The target is a YokE-like PH domain-containing protein from Clostridium.

Target sequence: MSKFYNEAIKKLDYDERPLCYLKCSLLTFVCRRGYRPGILIATNKRVFFYELNLGFWHTESFLYEDISSIEEREGILRKSIVMNVNGEEVKICNIISGDVQRFMAIAKDNIKVGRV

Starting nanobody, numbered sequentially along the chain: QVQLVETGGGLVQTGGSLRLSCKASGRTESLFSMGWFRQAPGKERDFVAKIYTFVDYATYADSVKGRFTISRDNASNMVYLLMNNLKPEDTAVYYCAALSFNSDGGFYASSIDYWGQGTQVTVSS

Structure prediction before any mutation:
Amino acid sequence: MSKFYNEAIKKLDYDERPLCYLKCSLLTFVCRRGYRPGILIATNKRVFFYELNLGFWHTESFLYEDISSIEEREGILRKSIVMNVNGEEVKICNIISGDVQRFMAIAKDNIKVGRV
Amino acid sequence: QVQLVETGGGLVQTGGSLRLSCKASGRTESLFSMGWFRQAPGKERDFVAKIYTFVDYATYADSVKGRFTISRDNASNMVYLLMNNLKPEDTAVYYCAALSFNSDGGFYASSIDYWGQGTQVTVSS
């Protein structure tokens, strides 16, 4: 595992388990100047983003209860993922590594568990 | 296609232990999670435990936490349920269950893609 992944998992809660990850870029509505490269981790509690800019200070947390949908979007040359979080679109693109199939399955399983 | 075969059921006294085994065969690489449900006479199939196929993370029903342990052997495609401190209320038919990556739902009885035949566990007083 990369040094950045190891730093990212140190930011998780003590009882939180990383289940899968993507090395990718995140585009949110608040980021007007483009995408942010980082490590996106699906855990037993949330989808957690650790930004690879200026170090460990830039993290973002998306609780499964706040995610209303998650879909793969197919482009001509690359895949991306779109999450709807509290009515706002979060795009996951430039996926360099990690297992998209596992990430999607984990996210879908945990979103639906919150609605049992 | 995936086939699930359970073994290890039987009759045991209160406070005893059993280990159930489930062998998965066929296209097991398609499986996202595996686990166990149980059905007592006159009741619905209830969730017992599940484990993911790609990471060592397990979830348990509240009624069995601390007494039951689910584990998986990736090399043999086996899933085990170790049941300790058994109670008469644990008497049921236990079903191995598997959910594929392509499933529309979570680990619920209505969403399970593959079921085993079931194995009877009877806990006497």

All structures and outcomes here are computed predictions, and none has been measured in an experiment.

With phenylalanine 101 to glutamine, the binder likely ranks below its parent, the starting design. In CDR3, Phe101 lies against target helix residues Gln101, Arg102 and Ala105. Glutamine reaches only the target's Gln101, suggesting that a flexible polar chain covers this patch less well than a ring.

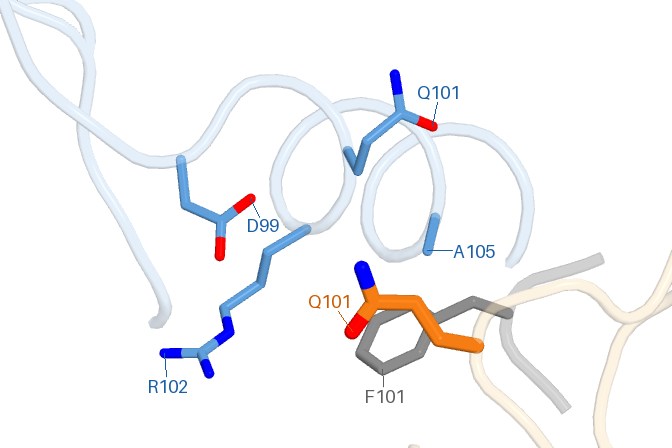
Phenylalanine 101 to glutamine beside target Gln101, Arg102 and Ala105, with the old side chain gray, the new one orange and target residues blue. Here and below, any dashes link polar atoms that lie close in one sampled model; the discussion ignores those that don't recur across predictions.

With lysine 50 to arginine and phenylalanine 101 to tyrosine, the binder is predicted to grip the target better. Arg50 in CDR2 keeps the salt bridge to target Asp109, and Tyr101 covers the same three residues as phenylalanine. The contacts neither explain the gain nor show which mutation supplies it. This mutant becomes the parent.

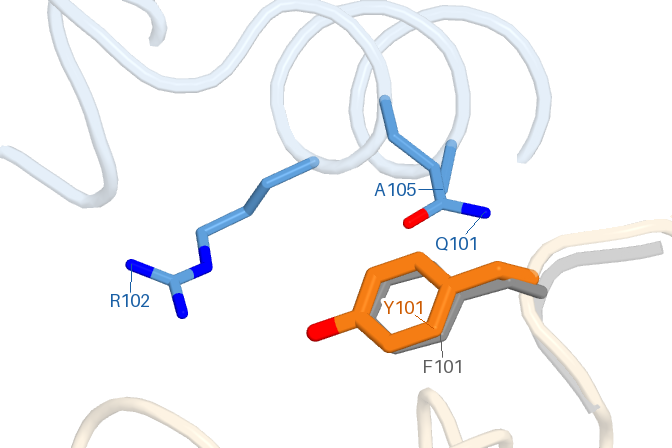
Phenylalanine 101 to tyrosine, with target Gln101, Arg102 and Ala105.

Changing phenylalanine 32 to alanine is predicted to stabilize binding. The CDR1 ring rests on target Ala105, Ile106 and Asp109, whereas alanine only grazes Ala105. However, binder Arg50 now also packs against Asp109, Tyr52 trades target Leu19 for Ile106, and Ser103 gains a backbone hydrogen bond with target Lys108. Removing bulk may let the other loops settle against the helix. Ala32 carries forward.

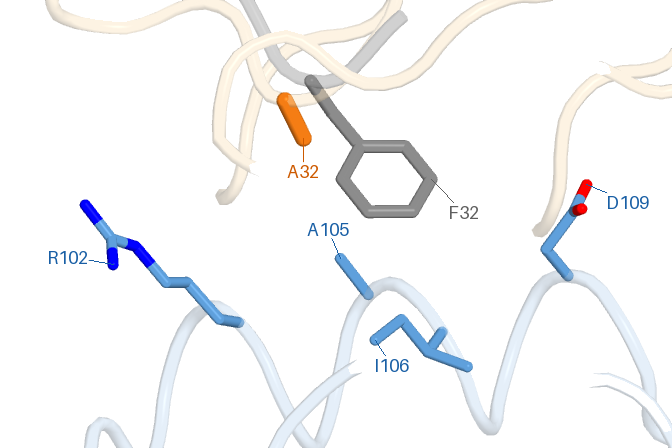
Phenylalanine 32 to alanine, with target Arg102, Ala105, Ile106 and Asp109.

With tyrosine 57 to asparagine and tyrosine 101 to valine, the binder likely ranks far below the parent, and the model cannot place it reliably. In the parent, Tyr57 of CDR2 lies across target Arg17, Leu19 and Asn44, while Tyr101 covers the helix. Both replacements probably offer too little surface, though their effects cannot be separated. The parent stays.

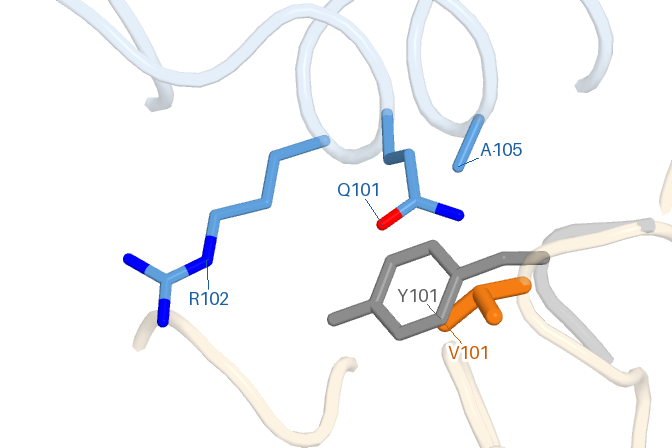
Tyrosine 101 to valine, overlaid on the parent's pose near target Gln101, Arg102 and Ala105.

The mutant with arginine 50 to lysine and tyrosine 52 to tryptophan is expected to hold the target more tightly. Lys50 retains the salt bridge to target Asp109 without arginine's extra packing. Tyr52 touches target Ile106 and hydrogen-bonds to Asp109; tryptophan gives up that bond but spreads over Ala105, Ile106 and Asp109, the patch once covered by binder Phe32. The broader ring plausibly suits this space, although neither mutation is tested alone. Both enter the parent.

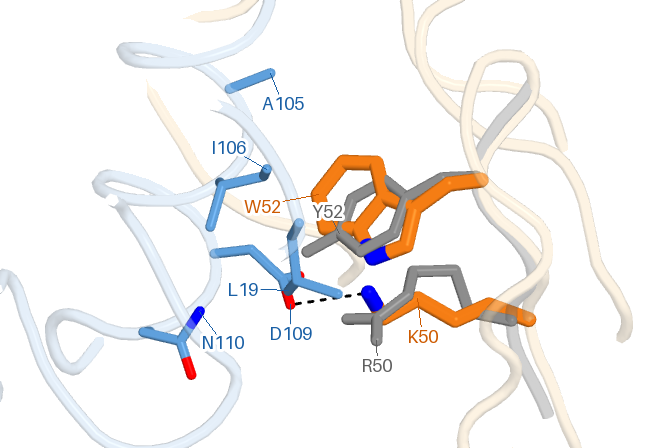
Tyrosine 52 to tryptophan and arginine 50 to lysine, with target Ala105, Ile106 and Asp109.

For tyrosine 108 to aspartate, the computed verdict is stronger binding. This CDR3 position exchanges a hydrogen bond to the backbone of target Asp109 for packing against Val113. The binder's framework Phe47 and CDR2 Thr59 now meet target Arg115, and its Asp104 gains a backbone hydrogen bond with target Lys112. The shorter side chain may allow a closer approach, and its charge could suit these basic neighbors, though it forms no salt bridge. This mutant is the new parent.

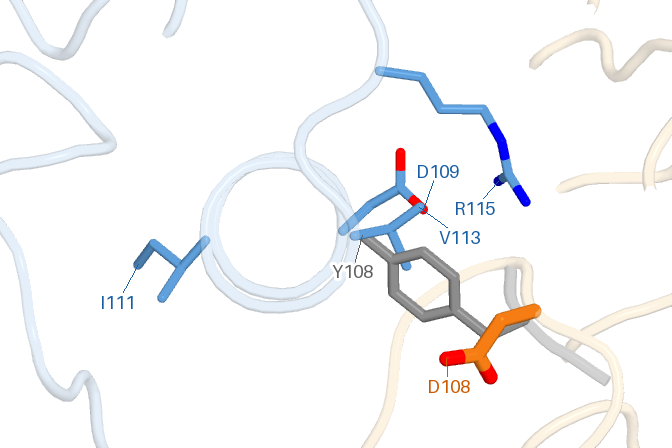
Tyrosine 108 to aspartate, with target Asp109, Val113 and Arg115.

With tyrosine 57 to phenylalanine and glycine 106 to leucine, the binder is predicted to fall below the parent. Phe57 keeps the packing but lacks the hydroxyl to hydrogen-bond with target Asn44. In CDR3, Gly106 just brushes target Asp109 and Val113, while leucine presses against both and Lys112. Meanwhile, binder Phe47 and Thr59 lose target Arg115, and Ser103 loses its bond with target Lys108. The missing hydroxyl, the added bulk or both could be responsible. Neither mutation is kept.

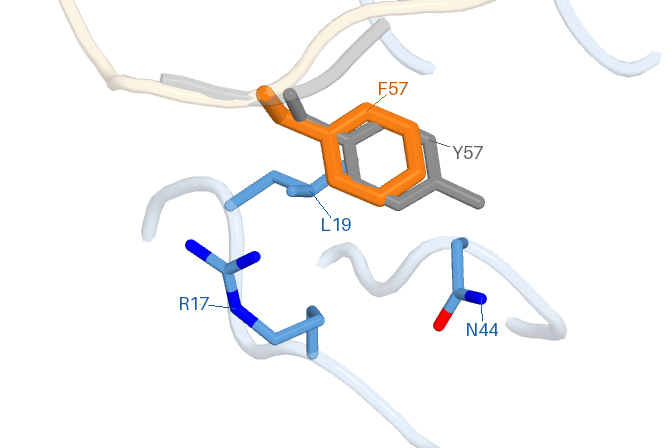
Tyrosine 57 to phenylalanine, with target Arg17, Leu19 and Asn44.

With phenylalanine 54 to isoleucine and tyrosine 101 to phenylalanine, the predicted grip is much weaker, and no dependable complex emerges. The parent's Phe54, in CDR2, sits against target Arg102 and Ile106, where a branched chain may fit less well than a flat ring. Phenylalanine at 101 makes the same contacts as tyrosine in the starting design, but this pair isolates neither change. The parent is unchanged.

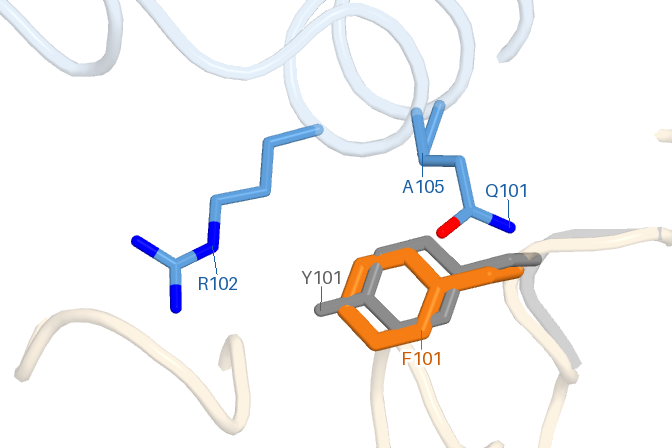
Tyrosine 101 to phenylalanine, overlaid on the parent's pose near target Gln101, Arg102 and Ala105.

On its own, phenylalanine 54 to tyrosine is computed to destabilize binding strongly and leaves the pose uncertain. Only a hydroxyl is added to the ring that meets target Arg102 and Ile106, so the site may lack room or a partner for that polar tip. Phe54 stays.

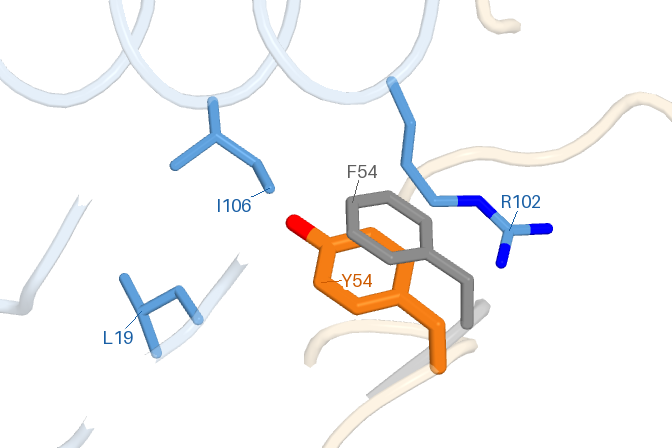
Phenylalanine 54 to tyrosine, with target Leu19, Arg102 and Ile106.

With phenylalanine 54 to aspartate, the binder likely ranks well below the parent, again without a reliable placement. Aspartate could in principle pair with target Arg102, but it removes the ring and brings a charge toward Ile106. Nonpolar packing seems to matter more here, and the mutation is dropped.

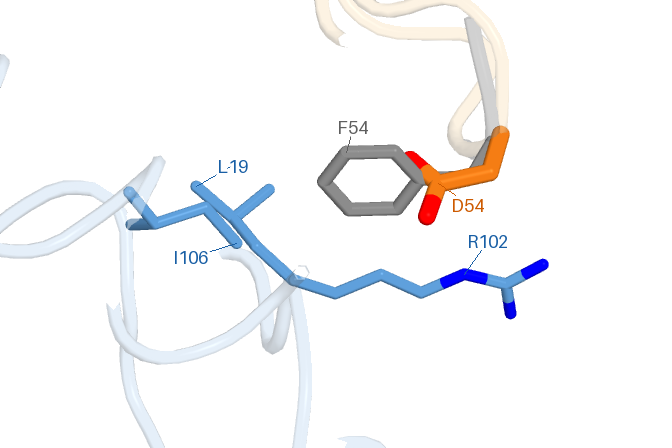
Phenylalanine 54 to aspartate, overlaid on the parent's pose near target Leu19, Arg102 and Ile106.

With tyrosine 57 to aspartate and aspartate 108 to proline, the binder is expected to grip far worse, and its position is unresolved. Aspartate is probably too short to span target Arg17, Leu19 and Asn44 as tyrosine does, while proline could distort CDR3 where it meets target Val113. Either might account for the loss, and neither carries forward.

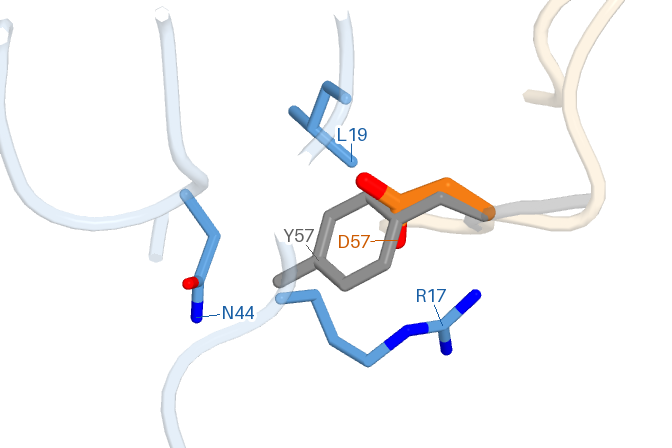
Tyrosine 57 to aspartate, overlaid on the parent's pose near target Arg17, Leu19 and Asn44.

Combining phenylalanine 54 to tyrosine with valine 55 to leucine gives a large predicted loss of binding and no trustworthy pose. In the parent, these neighbors cover target Arg102 and Ile106, and Leu19, respectively. Tyr54 alone has a similar effect, so the pair says little about Leu55 except that it offers no rescue. The parent stays.

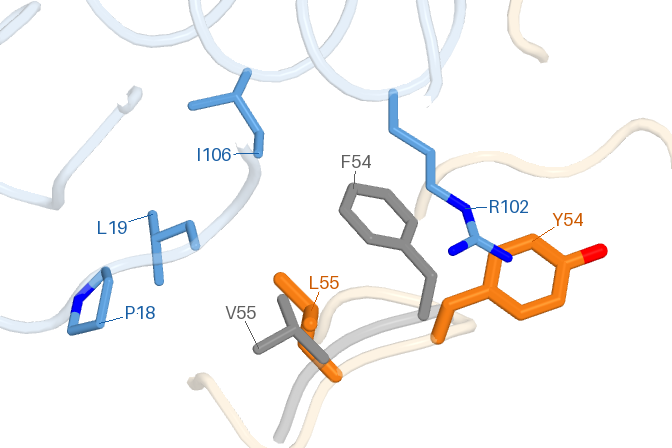
Phenylalanine 54 to tyrosine and valine 55 to leucine, overlaid on the parent's pose near target Pro18, Leu19, Arg102 and Ile106.

With tyrosine 57 to arginine, the binder is predicted to rank far beneath the parent. Arginine retains target Leu19 but loses Arg17 and Asn44, hydrogen bond included, and binder Asp56 loses its backbone hydrogen bond with Arg17. A flexible chain seems a poor substitute for the ring, and its positive charge may repel Arg17. Tyr57 is retained.

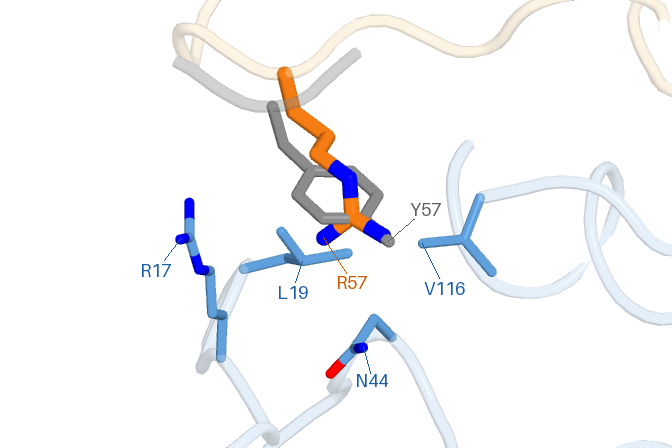
Tyrosine 57 to arginine, with target Arg17, Leu19, Asn44 and Val116.

With phenylalanine 107 to tyrosine, the modelled hold on the target is much poorer. In CDR3, Phe107 makes backbone hydrogen bonds with target Asp109 and Arg115. Tyrosine hydrogen-bonds to Asp109 and packs against it and Val113, but the pose shifts. Binder residues 47, 59 and 107 all lose Arg115, and Ser103 loses target Lys108. Accommodating the hydroxyl appears to cost more than it adds, so the parent stands.

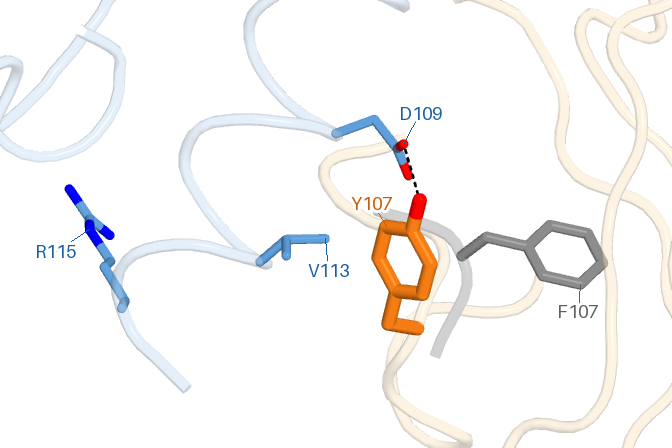
Phenylalanine 107 to tyrosine, with target Asp109, Val113 and Arg115.

The mutation valine 55 to phenylalanine is predicted to be strongly destabilizing for binding. Both side chains touch Leu19 on a target strand, but with the ring, binder Asp56 and Tyr57 lose their hydrogen bonds to target Arg17 and Asn44, and Thr59 leaves target Arg115. The extra bulk may lift CDR2 off the surface. Val55 stays.

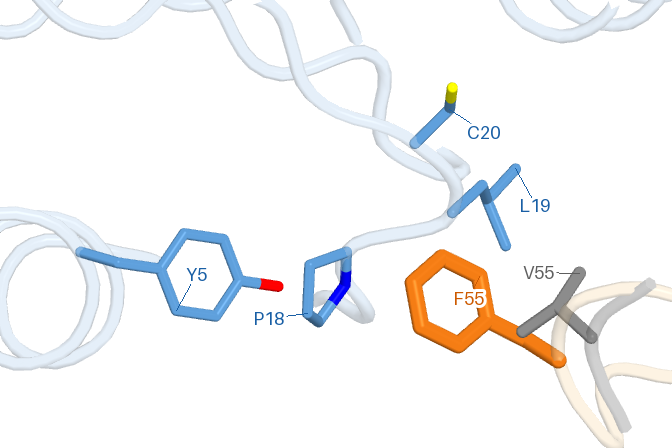
Valine 55 to phenylalanine, with target Tyr5, Pro18, Leu19 and Cys20.

With serine 103 to leucine and aspartate 104 to glutamate, the binder likely ranks far lower, and no convincing pose is found. The parent's two CDR3 residues form backbone hydrogen bonds with target Lys108 and Lys112, respectively. Larger side chains might disturb the loop shape behind those bonds, but the contacts do not settle the cause. Both mutations are discarded.

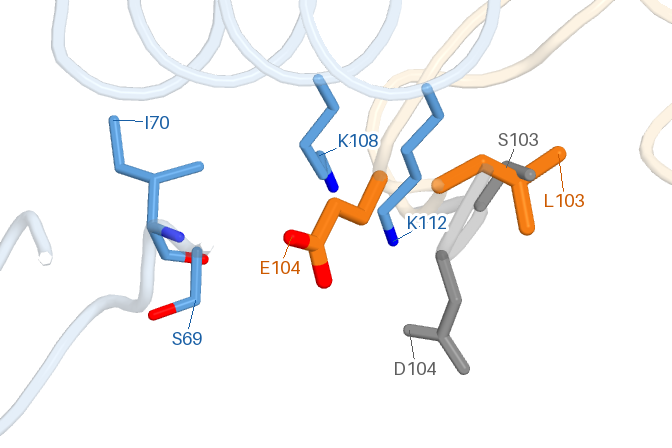
Serine 103 to leucine and aspartate 104 to glutamate, overlaid on the parent's pose near target Ser69, Ile70, Lys108 and Lys112.

With phenylalanine 54 to methionine, the expected grip is far weaker, and the model cannot settle on a placement. Methionine is hydrophobic but flexible, so the patch at target Arg102 and Ile106 seems to need the ring's shape as well as its nonpolar character. The parent is kept.

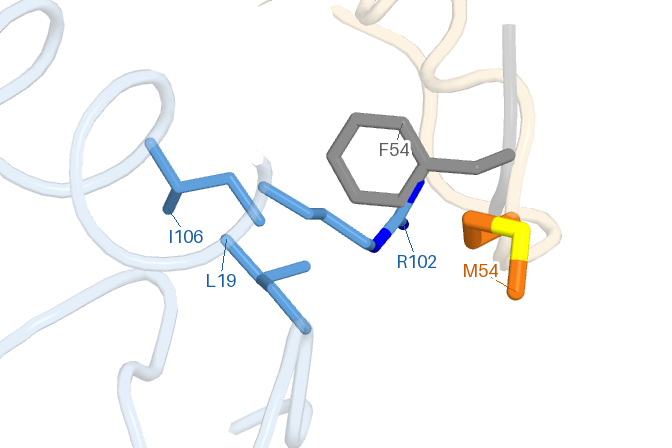
Phenylalanine 54 to methionine, with target Leu19, Arg102 and Ile106.

The best design is the mutant that introduces Asp108. It differs from the start by Ala32, Trp52, Tyr101 and Asp108, with Lys50 restored. It is predicted to bind far better than the start, and its interface is modelled with confidence.

Final sequence: QVQLVETGGGLVQTGGSLRLSCKASGRTESLASMGWFRQAPGKERDFVAKIWTFVDYATYADSVKGRFTISRDNASNMVYLLMNNLKPEDTAVYYCAALSYNSDGGFDASSIDYWGQGTQVTVSS

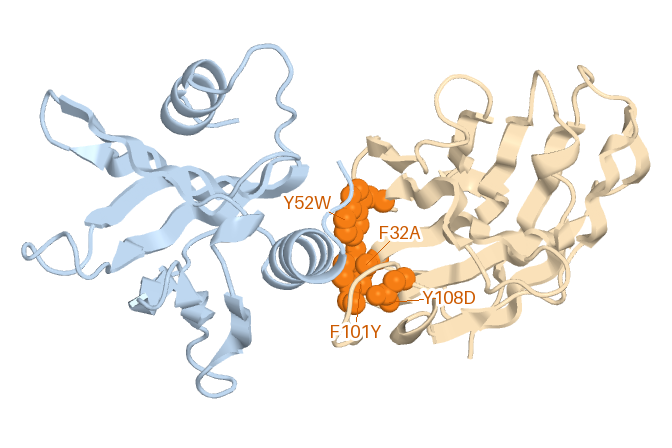
The whole final complex, with the target pale blue, the binder pale orange and side chains that differ from the start as orange spheres.

Against the target helix, the predictions favor aromatic rings at binder positions 52, 54 and 101. Trp52 covers Ala105, Ile106 and Asp109, Phe54 meets Arg102 and Ile106, and Tyr101 lies over the target's Gln101, Arg102 and Ala105. They also favor a small residue at binder position 32, and the designs keep a positive charge at 50 to pair with target Asp109.

Around target Leu19, the predicted preference is for compact Val55 and for Tyr57, which both packs and hydrogen-bonds to target Asn44. Near the target's C-terminus, it is for binder Asp108 against Val113, with Phe47 and Thr59 reaching Arg115. Backbone hydrogen bonds from binder residues 56, 103, 104 and 107 complete the interface.

The predictions argue against replacing Phe54, even with tyrosine, and against glutamine at 101, arginine at 57, a bulky ring at 55 or a hydroxyl on Phe107. They favor judging each mutation by the whole interface, since a side chain can gain contacts while its neighbors lose theirs.